Changing an antibody Fv against the mannose-6-phosphate receptor

The target is an MRH domain of the human cation-independent mannose-6-phosphate receptor.

Target sequence: KTCSLSGEQQDVSIDLTPLAQSGGSSYISDGKEYLFYLNVCGETEIQFCNKKQAAVCQVKKSDTSQVKAAGRYHNQTLRYSDGDLTLIYFGGDECSSGFQRMSVINFECNKTAGNDGKGTPVFTGEVDCTYFFTWDTEYACVK

Starting antibody, numbered sequentially along each chain: VH: QVQLQESGPGLVKPSETLSLTCTVSGFSISIYDWHWVRQAPGKGLEWLGVINYSRITNYNTPFTSRLTISVDTSKNQFSLKLSSVTAADTAVYYCARFSMRGSSHWGQGTLVTVSS VL: EIVLTQSPDFQSVTPKEKVTITCRASQSVDVFLHWYQQKPDQSPKLLIKHVAFLESGIPSRFSGSGSGTDFTLTINSLEAEDAATYYCQQSFDERTTFGQGTKLEIK

In silico complex, binder last:
């Protein structure tokens, strides 16, 4: 199950299920020229992203018909390493360089995060069709 | 603030075991991945291995038969043992922590000379 | 094993000139490629993470680019203090590896 993680030797347990959005709801990150719609534990259900099967959906602000999957839900890796929890969505729409778009979400434990502890993802940058986000949330705290 | 400090003998005789300890201060050793890297005089950086948060080790291939990395959580330390050393193992040894997010923490390094 | 090959091994450079160092990976490392600077008798110092993001306190004359297998570190106007050895490192898998190093000297 890609929405949760259990450590064998260190009793590390992470469950991101409470962050899941449904019913046409999504997290939104402002990337200046683009908006990014994100979900975890499911696809982004926003109308712009219809049929993209995206977990991270990129929409150009100046032209909302330009929609790209910036990572697909079924192409993911959830990784806990060196105290860092990272979720990678890959296999998105191909960019001009030939690489498929992907998104790297860096979670931080924050027991006082807003949005009822869920926090919100913040776009932090892009390198050649790889989109980076930070996300402070109580659900990234190791149980 | 995280600090890593290597300690151990600076001189080891050939065929013996090189043993180093890294003392970690600033937070608990138990949830992070800990690496050893060495650098022979005038040469580049050579990754030796890692012990991860689950205590699983992964060693660079040439060292798999000679290298042991372990953790002592009660002392907040991790260590390296390299058996059957030769002059080719003379190097500065660094303990390190590498984050997937690109940040890294290095010890000051300690020179270990293998000489009879 | 992912092998990183840097070019050139050595470069002697006049101050204020532009310097380019390349790193080629034996297989794709996506954007999980980082650059380090090491001066004599010092531990390596992280310069650039994830190809292009400068570490805090690193001068803007340093920049990085690339993705996949081909990566470049650029110093746009070399300063005397930039004389050092530079390494790329991949964090694509837990068996991290370093390039062989590129030594920059000042003419």
């Amino acid at each position: 199950k890609t929405c949760s993680l259990s450590g064998e030797q260190q009793d590390v347990s992470i469950d991101l299920t409470p962050l899941a959005q449904s019913g046409g709801s999504s997290y939104i990150s402002d990337g200046k020229e683009y908006l990014f719609y994100l979900n975890v534990c499911g696809e982004t259900e926003i109308q712009f992203c219809n049929k993209k099967q995206a977990a991270v959906c990129q929409v150009k602000k100046s032209d909302t018909s330009q929609v790209k999957a910036a990572g697909r839900y079924h192409n993911q890796t959830l990784r806990y390493s060196d105290g860092d929890l990272t979720l990678i969505y890959f296999g998105g729409d191909e960019c001009s360089s030939g690489f498929q778009r992907m998104s790297v979400i860096n979670f931080e434990c924050n027991k006082t995060a807003g949005n009822d502890g869920k926090g919100t993802p913040v776009f932090t940058g892009e390198v050649d069709c790889t989109y980076f986000f930070t996300w402070d949330t109580e659900y990234a705290c190791v149980k | 603030q995280v600090q890593l400090q290597e300690s151990g003998p600076g001189l080891v005789k050939p065929s013996e075991t090189l043993s180093l300890t890294c003392t970690v201060s600033g937070f608990s050793i138990s949830i992070y991945d800990w690496h050893w890297v060495r650098q022979a005089p005038g040469k580049g950086l050579e990754w030796l291995g890692v012990i991860n948060y689950s205590r699983i080790t992964n060693y660079n291939t040439p060292f798999t038969s000679r290298l042991t990395i372990s953790v002592d959580t009660s002392k907040n330390q991790f260590s390296l043992k390299l058996s059957s050393v030769t002059a080719a193992d003379t190097a500065v040894y660094y303990c390190a922590r590498f984050s997937m997010r690109g940040s890294s923490h290095w010890g000051q390094g300690t020179l270990v000379t293998v000489s009879s | 094993e992912i092998v990183l090959t840097q070019s050139p091994d050595f470069q002697s450079v006049t101050p204020k000139e532009k310097v380019t160092i390349t790193c080629r990976a034996s297989q794709s490392v996506d954007v999980f490629l980082h650059w380090y600077q090491q001066k004599p008798d010092q531990s390596p110092k992280l310069l650039i993470k994830h190809v292009a993001f400068l570490e805090s306190g690193i001068p803007s004359r340093f920049s990085g680019s690339g993705s996949g297998t081909d990566f470049t570190l650029t110093i746009n106007s070399l300063e005397a203090e930039d004389a050092a050895t530079y390494y790329c490192q991949q964090s694509f898998d837990e068996r991290t590896t370093f390039g062989q190093g590129t030594k920059l000297e000042i003419k």

Every structure and every shift in binding described here is predicted, not measured.

Step 1. Heavy Y32→R replaces a CDR-H1 tyrosine that lies against target D82 and G83. With this change, the antibody is predicted to bind about as tightly as the starting design. The arginine touches only D82 and forms no salt bridge, which may be why its charge adds little. The tyrosine stays.

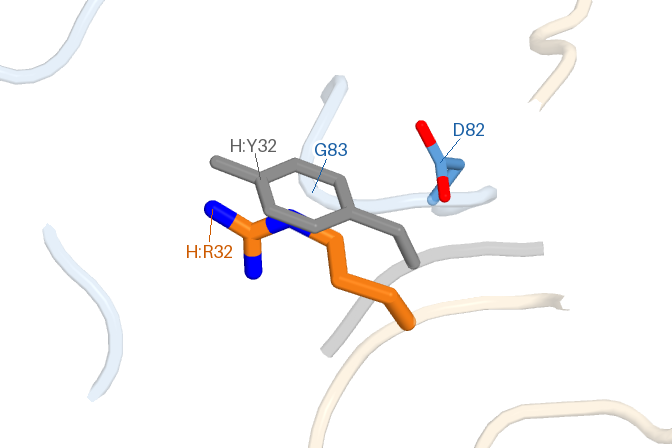
Heavy Y32→R beside target D82 and G83, with the old side chain gray, the new one orange and target residues blue. The close-ups each come from a single predicted structure, whose polar contacts are dashed; some don't hold up in repeat predictions, and the text doesn't count them.

Step 2. Heavy S54→L alters a CDR-H2 serine that just grazes target Q9 and Q10. With leucine introduced, predicted affinity falls. No reliable bound structure emerges, so I can only suggest that a greasy side chain suits these polar neighbours poorly.

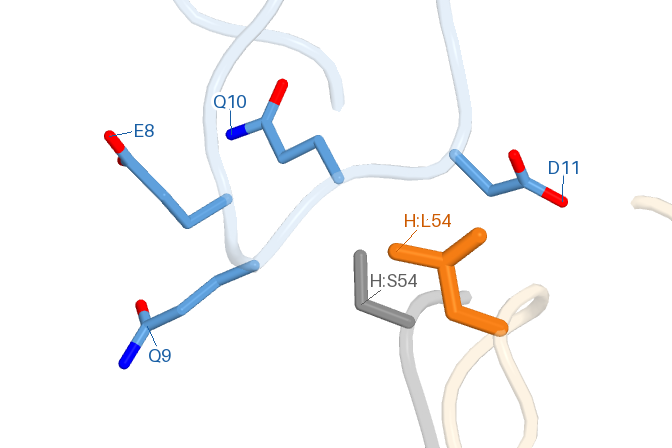
Heavy S54→L with target E8, Q9, Q10 and D11.

Step 3. Heavy S54→N puts an amide at the same spot, on the fringe of target Q9 and Q10. The modelled antibody then holds on about as tightly as the best design so far. Asparagine also only brushes the glutamines, so a polar replacement seems tolerated without helping, and serine remains.

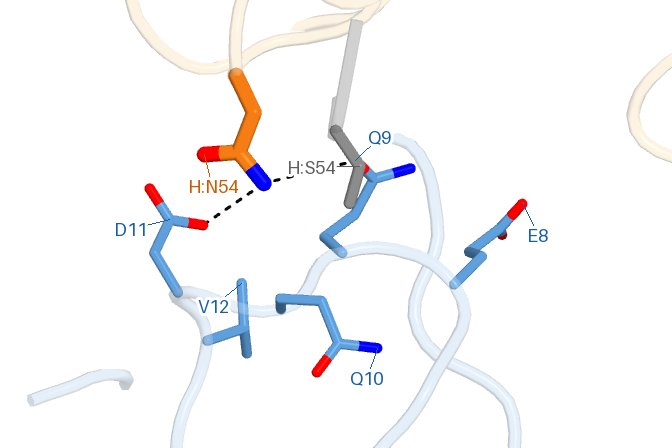
Heavy S54→N with target residues E8 through V12.

Step 4. Light D93→I removes a CDR-L3 carboxylate in marginal contact with target R79. With it gone, the antibody is predicted to bind less tightly. Its placement becomes uncertain; possibly the aspartate offers R79 a loose electrostatic attraction that isoleucine cannot.

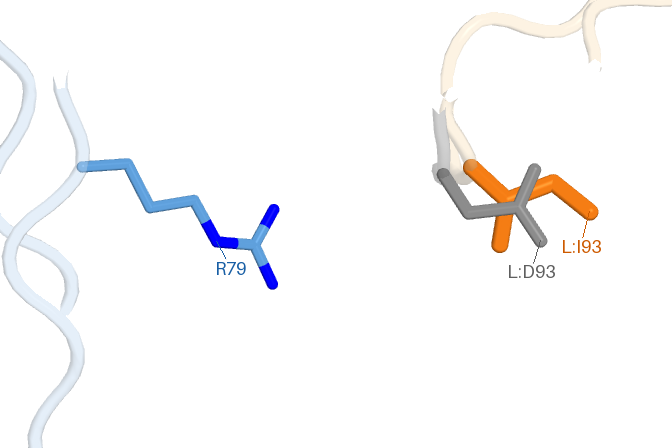
Light D93→I near target R79.

Step 5. Light V31→I adds one carbon to a CDR-L1 valine resting on target T130 and F132. With isoleucine in place, computed affinity drops. The complex is too uncertain to read contacts from, though there may be little spare room here.

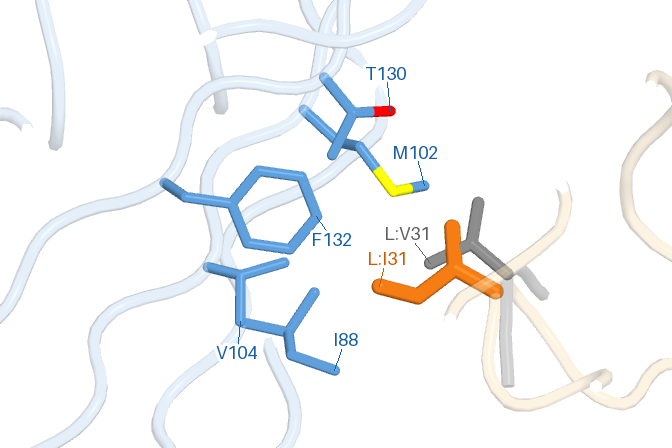
Light V31→I with target I88, M102, V104, T130 and F132, the old antibody superimposed on the new pose.

Step 6. Heavy D33→Y replaces a CDR-H1 aspartate that hydrogen-bonds to target S81 and the backbone of D82. After this change, the antibody is expected to hold on more loosely than the best design so far. There is no dependable pose, but a bulky ring probably cannot reproduce those short polar contacts. The starting design still stands.

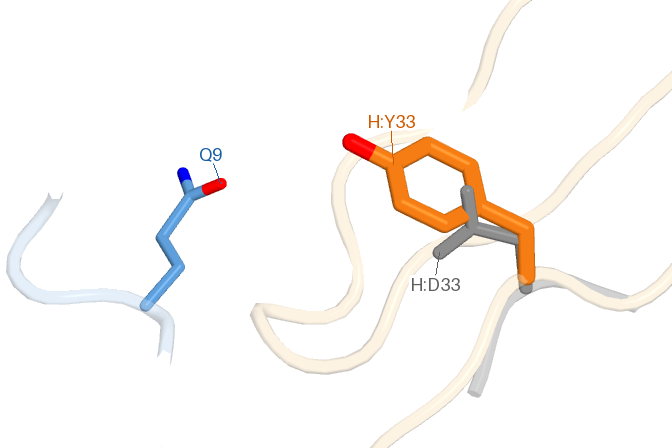
Heavy D33→Y with target Q9, the old antibody superimposed on the new pose.

Step 7. Light D30→L swaps out a CDR-L1 aspartate lying against target M102. With leucine, the antibody is predicted to bind more tightly, and the change is kept. The partner is still M102, so the likely gain is chemical: a hydrocarbon suits methionine and avoids the cost of stripping water from a carboxylate.

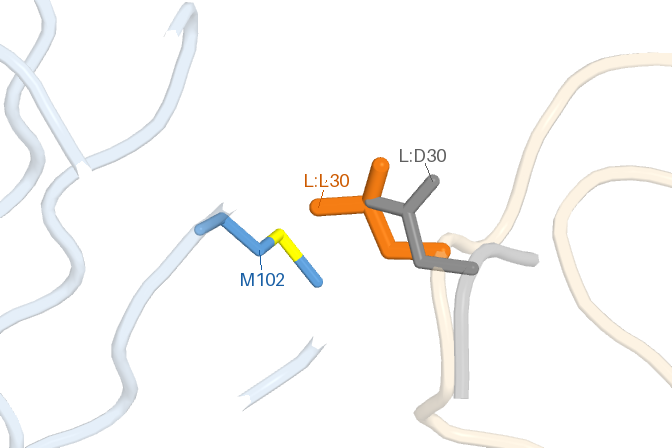
Light D30→L beside target M102.

Step 8. Heavy S99→R replaces a CDR-H3 serine hydrogen-bonded to target D84. With arginine introduced, predicted affinity holds roughly steady. It forms salt bridges with target D82 and D84, but heavy R101 loses its hydrogen bonds to the backbone of target L85 and F107. Gain and loss may cancel, and the change is set aside.

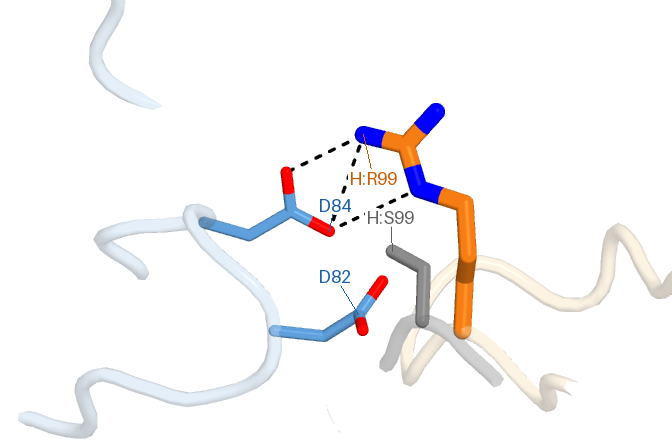
Heavy S99→R with target D82 and D84.

Step 9. Heavy S103→K lengthens a CDR-H3 residue that has no consistent contact with the target. Afterwards the modelled antibody holds on more tightly than the best design so far, so the lysine joins light L30. It forms a salt bridge with target D84, while heavy S99 loses its hydrogen bond there. Lysine plausibly helps by bringing positive charge to this acidic patch without disturbing heavy R101.

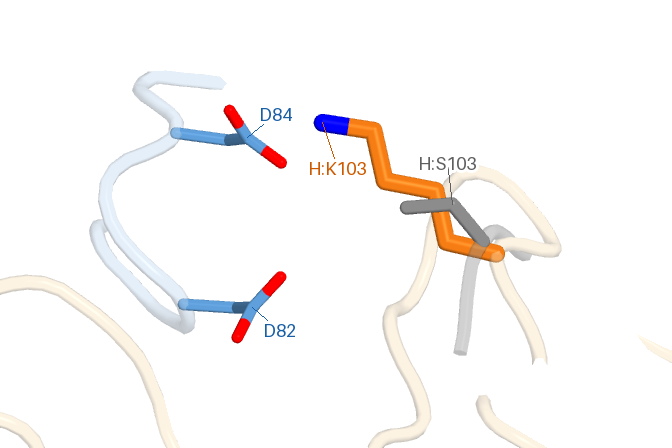
Heavy S103→K with target D82 and D84.

Step 10. Heavy D33→N neutralizes an aspartate that hydrogen-bonds with target D82 but also sits near its negative charge. With asparagine, the antibody is predicted to bind less tightly. The repulsion goes and a hydrogen bond to target S81 appears, but the bond to the D82 backbone is lost, as is the backbone link between heavy I31 and target G83. Taken with the tyrosine result, this suggests that aspartate's hydrogen-bond geometry outweighs its awkward charge.

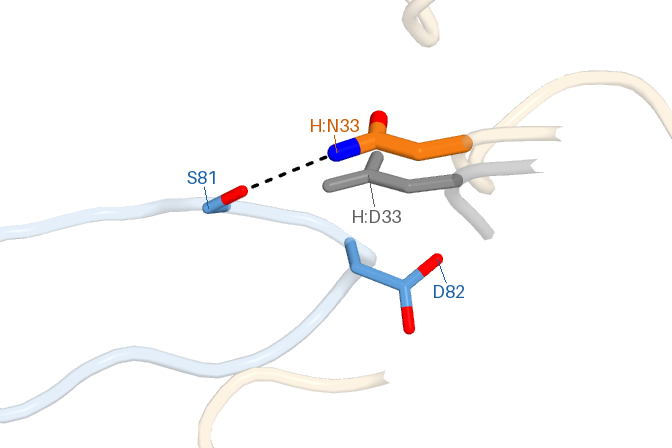
Heavy D33→N with target S81 and D82.

Step 11. Light V31→I returns, now alongside light L30 and heavy K103, with the valine still on target T130 and F132. With the extra carbon, computed affinity again falls. Isoleucine additionally reaches target V104, but the heavy K103 salt bridge and the heavy I31 backbone bond disappear. The larger side chain may nudge the whole antibody out of position.

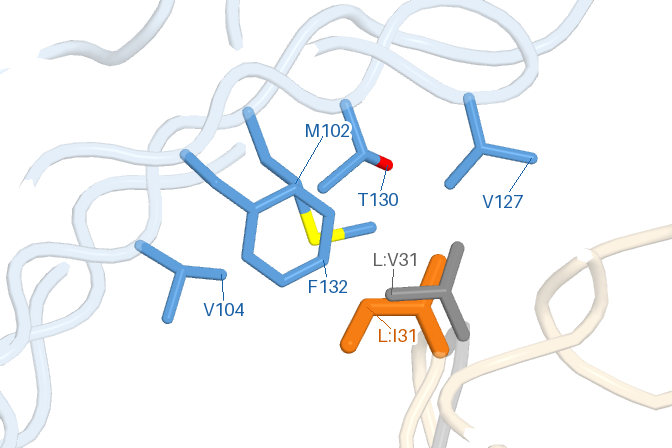
Light V31→I with target M102, V104, V127, T130 and F132.

Step 12. Heavy R101→P replaces a CDR-H3 arginine that forms salt bridges with target D84 and E108 and hydrogen bonds with N106 and the backbone of L85 and F107. After the swap, the antibody is expected to hold on more loosely than the best design so far. Proline merely rests against D84. Heavy K103 picks up target E108, but that apparently cannot replace the arginine's network.

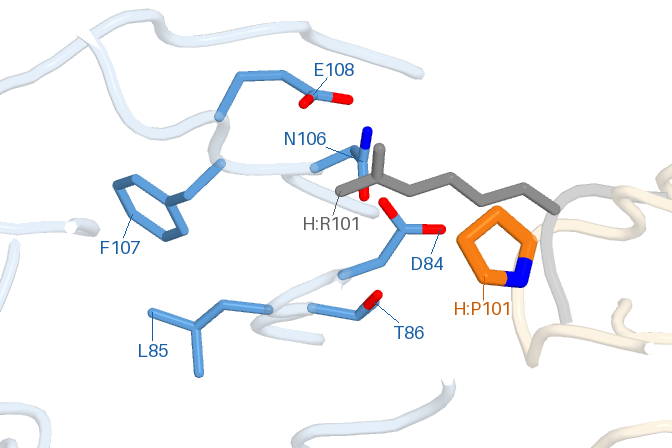
Heavy R101→P with target D84, L85, N106, F107 and E108.

Step 13. Heavy Y32→R is tried again, the tyrosine now touching only target D82. With arginine, the antibody is predicted to bind more tightly, and the change is carried forward. It lies against D82 without a salt bridge, while light L30 gains target I88 and heavy K103 loses its bridge to target D84. General attraction to the acidic loop may help, but the contacts do not explain why the result differs from step 1.

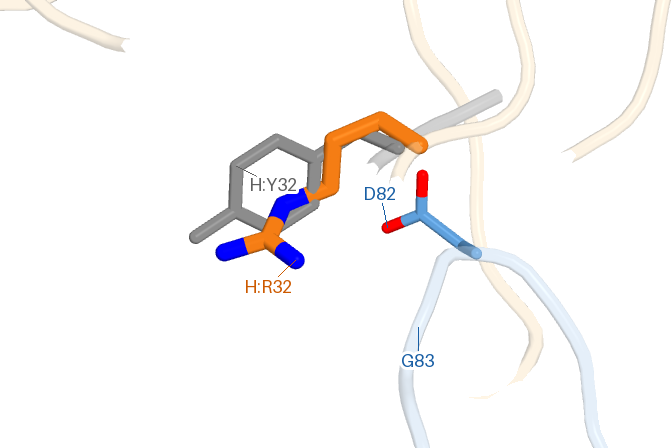
Heavy Y32→R with target D82 and G83.

Step 14. Heavy R101→Y puts a ring in place of the arginine tied to target D84, E108 and the nearby backbone. With tyrosine introduced, predicted affinity falls sharply. The ring lies on target V104, N106 and F132 and hydrogen-bonds to the backbone of F133. As with proline, this position's salt bridges are gone, and aromatic packing seems a poor substitute.

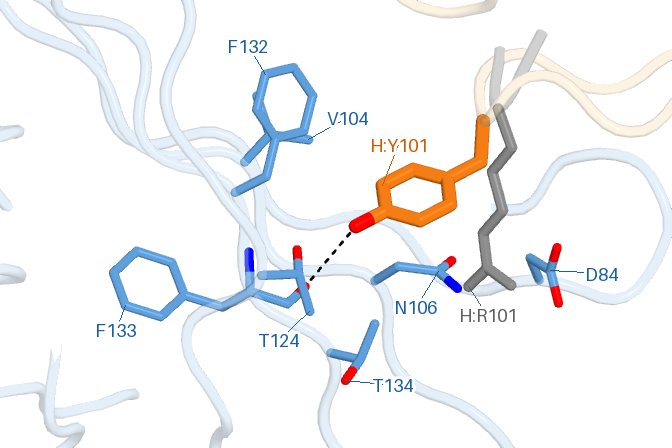
Heavy R101→Y with target D84, V104, N106, F132 and F133.

Step 15. Light F53→N removes a CDR-L2 ring that covers target E126, V127 and F132. The modelled antibody then holds on about as tightly as the best design so far. Asparagine only skims V127, suggesting that the ring contributes less than its contacts imply, or that small shifts elsewhere compensate. Phenylalanine is retained.

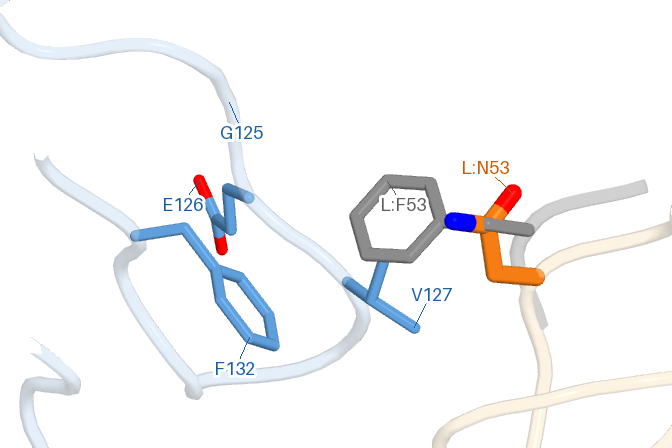
Light F53→N with target G125, E126, V127 and F132.

Step 16. Heavy Y53→M replaces a CDR-H2 tyrosine seated on target V12 and Y80. With methionine, the antibody is predicted to bind slightly less tightly. It keeps Y80 but loses V12, and the backbone bond between heavy I31 and target G83 goes too. A rigid, broad ring probably fills this spot a little better.

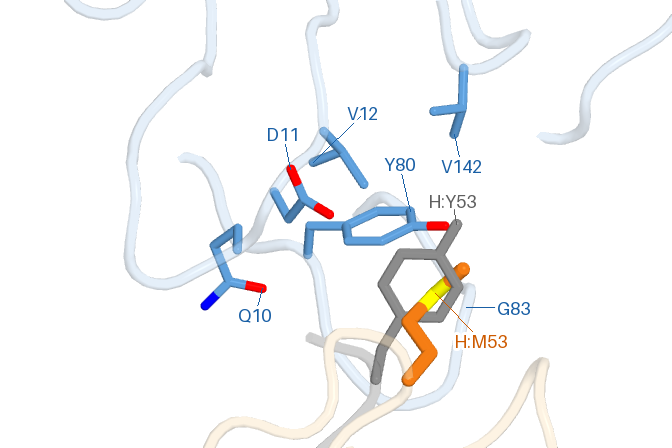
Heavy Y53→M with target V12, Y80, G83 and their neighbours.

The best design overall comes from step 13 and carries light D30→L, heavy S103→K and heavy Y32→R. It is predicted to bind far better than the starting antibody, with a confidently modelled interface.

Final sequence: VH: QVQLQESGPGLVKPSETLSLTCTVSGFSISIRDWHWVRQAPGKGLEWLGVINYSRITNYNTPFTSRLTISVDTSKNQFSLKLSSVTAADTAVYYCARFSMRGKSHWGQGTLVTVSS VL: EIVLTQSPDFQSVTPKEKVTITCRASQSVLVFLHWYQQKPDQSPKLLIKHVAFLESGIPSRFSGSGSGTDFTLTINSLEAEDAATYYCQQSFDERTTFGQGTKLEIK

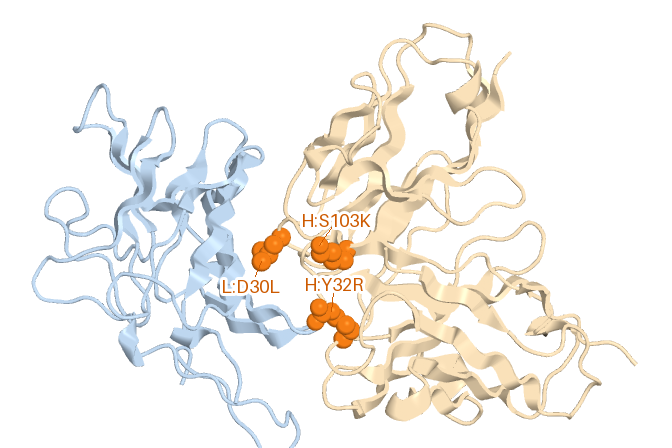
The final complex, with the target pale blue, the antibody pale orange and the changed side chains as orange spheres.

The predictions favor an antibody that treats this site as an acidic patch beside a hydrophobic one. Against target D82, D84 and E108, they favor arginine at heavy 101 above all, with lysine at heavy 103 and, once the other kept changes are present, arginine at heavy 32. Heavy R97, never varied, also pairs with target D82. Charge alone is not enough: arginine at heavy 99 adds little, and heavy 33 does better as aspartate than as asparagine or tyrosine. Nearby, tyrosine at heavy 53 is mildly preferred over methionine against target V12 and Y80.

On the strands bearing target I88, M102 and F132, the predictions favor hydrophobic side chains of fitting size, with leucine at light 30 and valine rather than isoleucine at light 31, while light 53 is more forgiving. They argue against giving up the heavy R101 network, disturbing the hydrogen bonds around target D82 and G83, or putting greasy side chains on the polar rim at heavy 54 and light 93.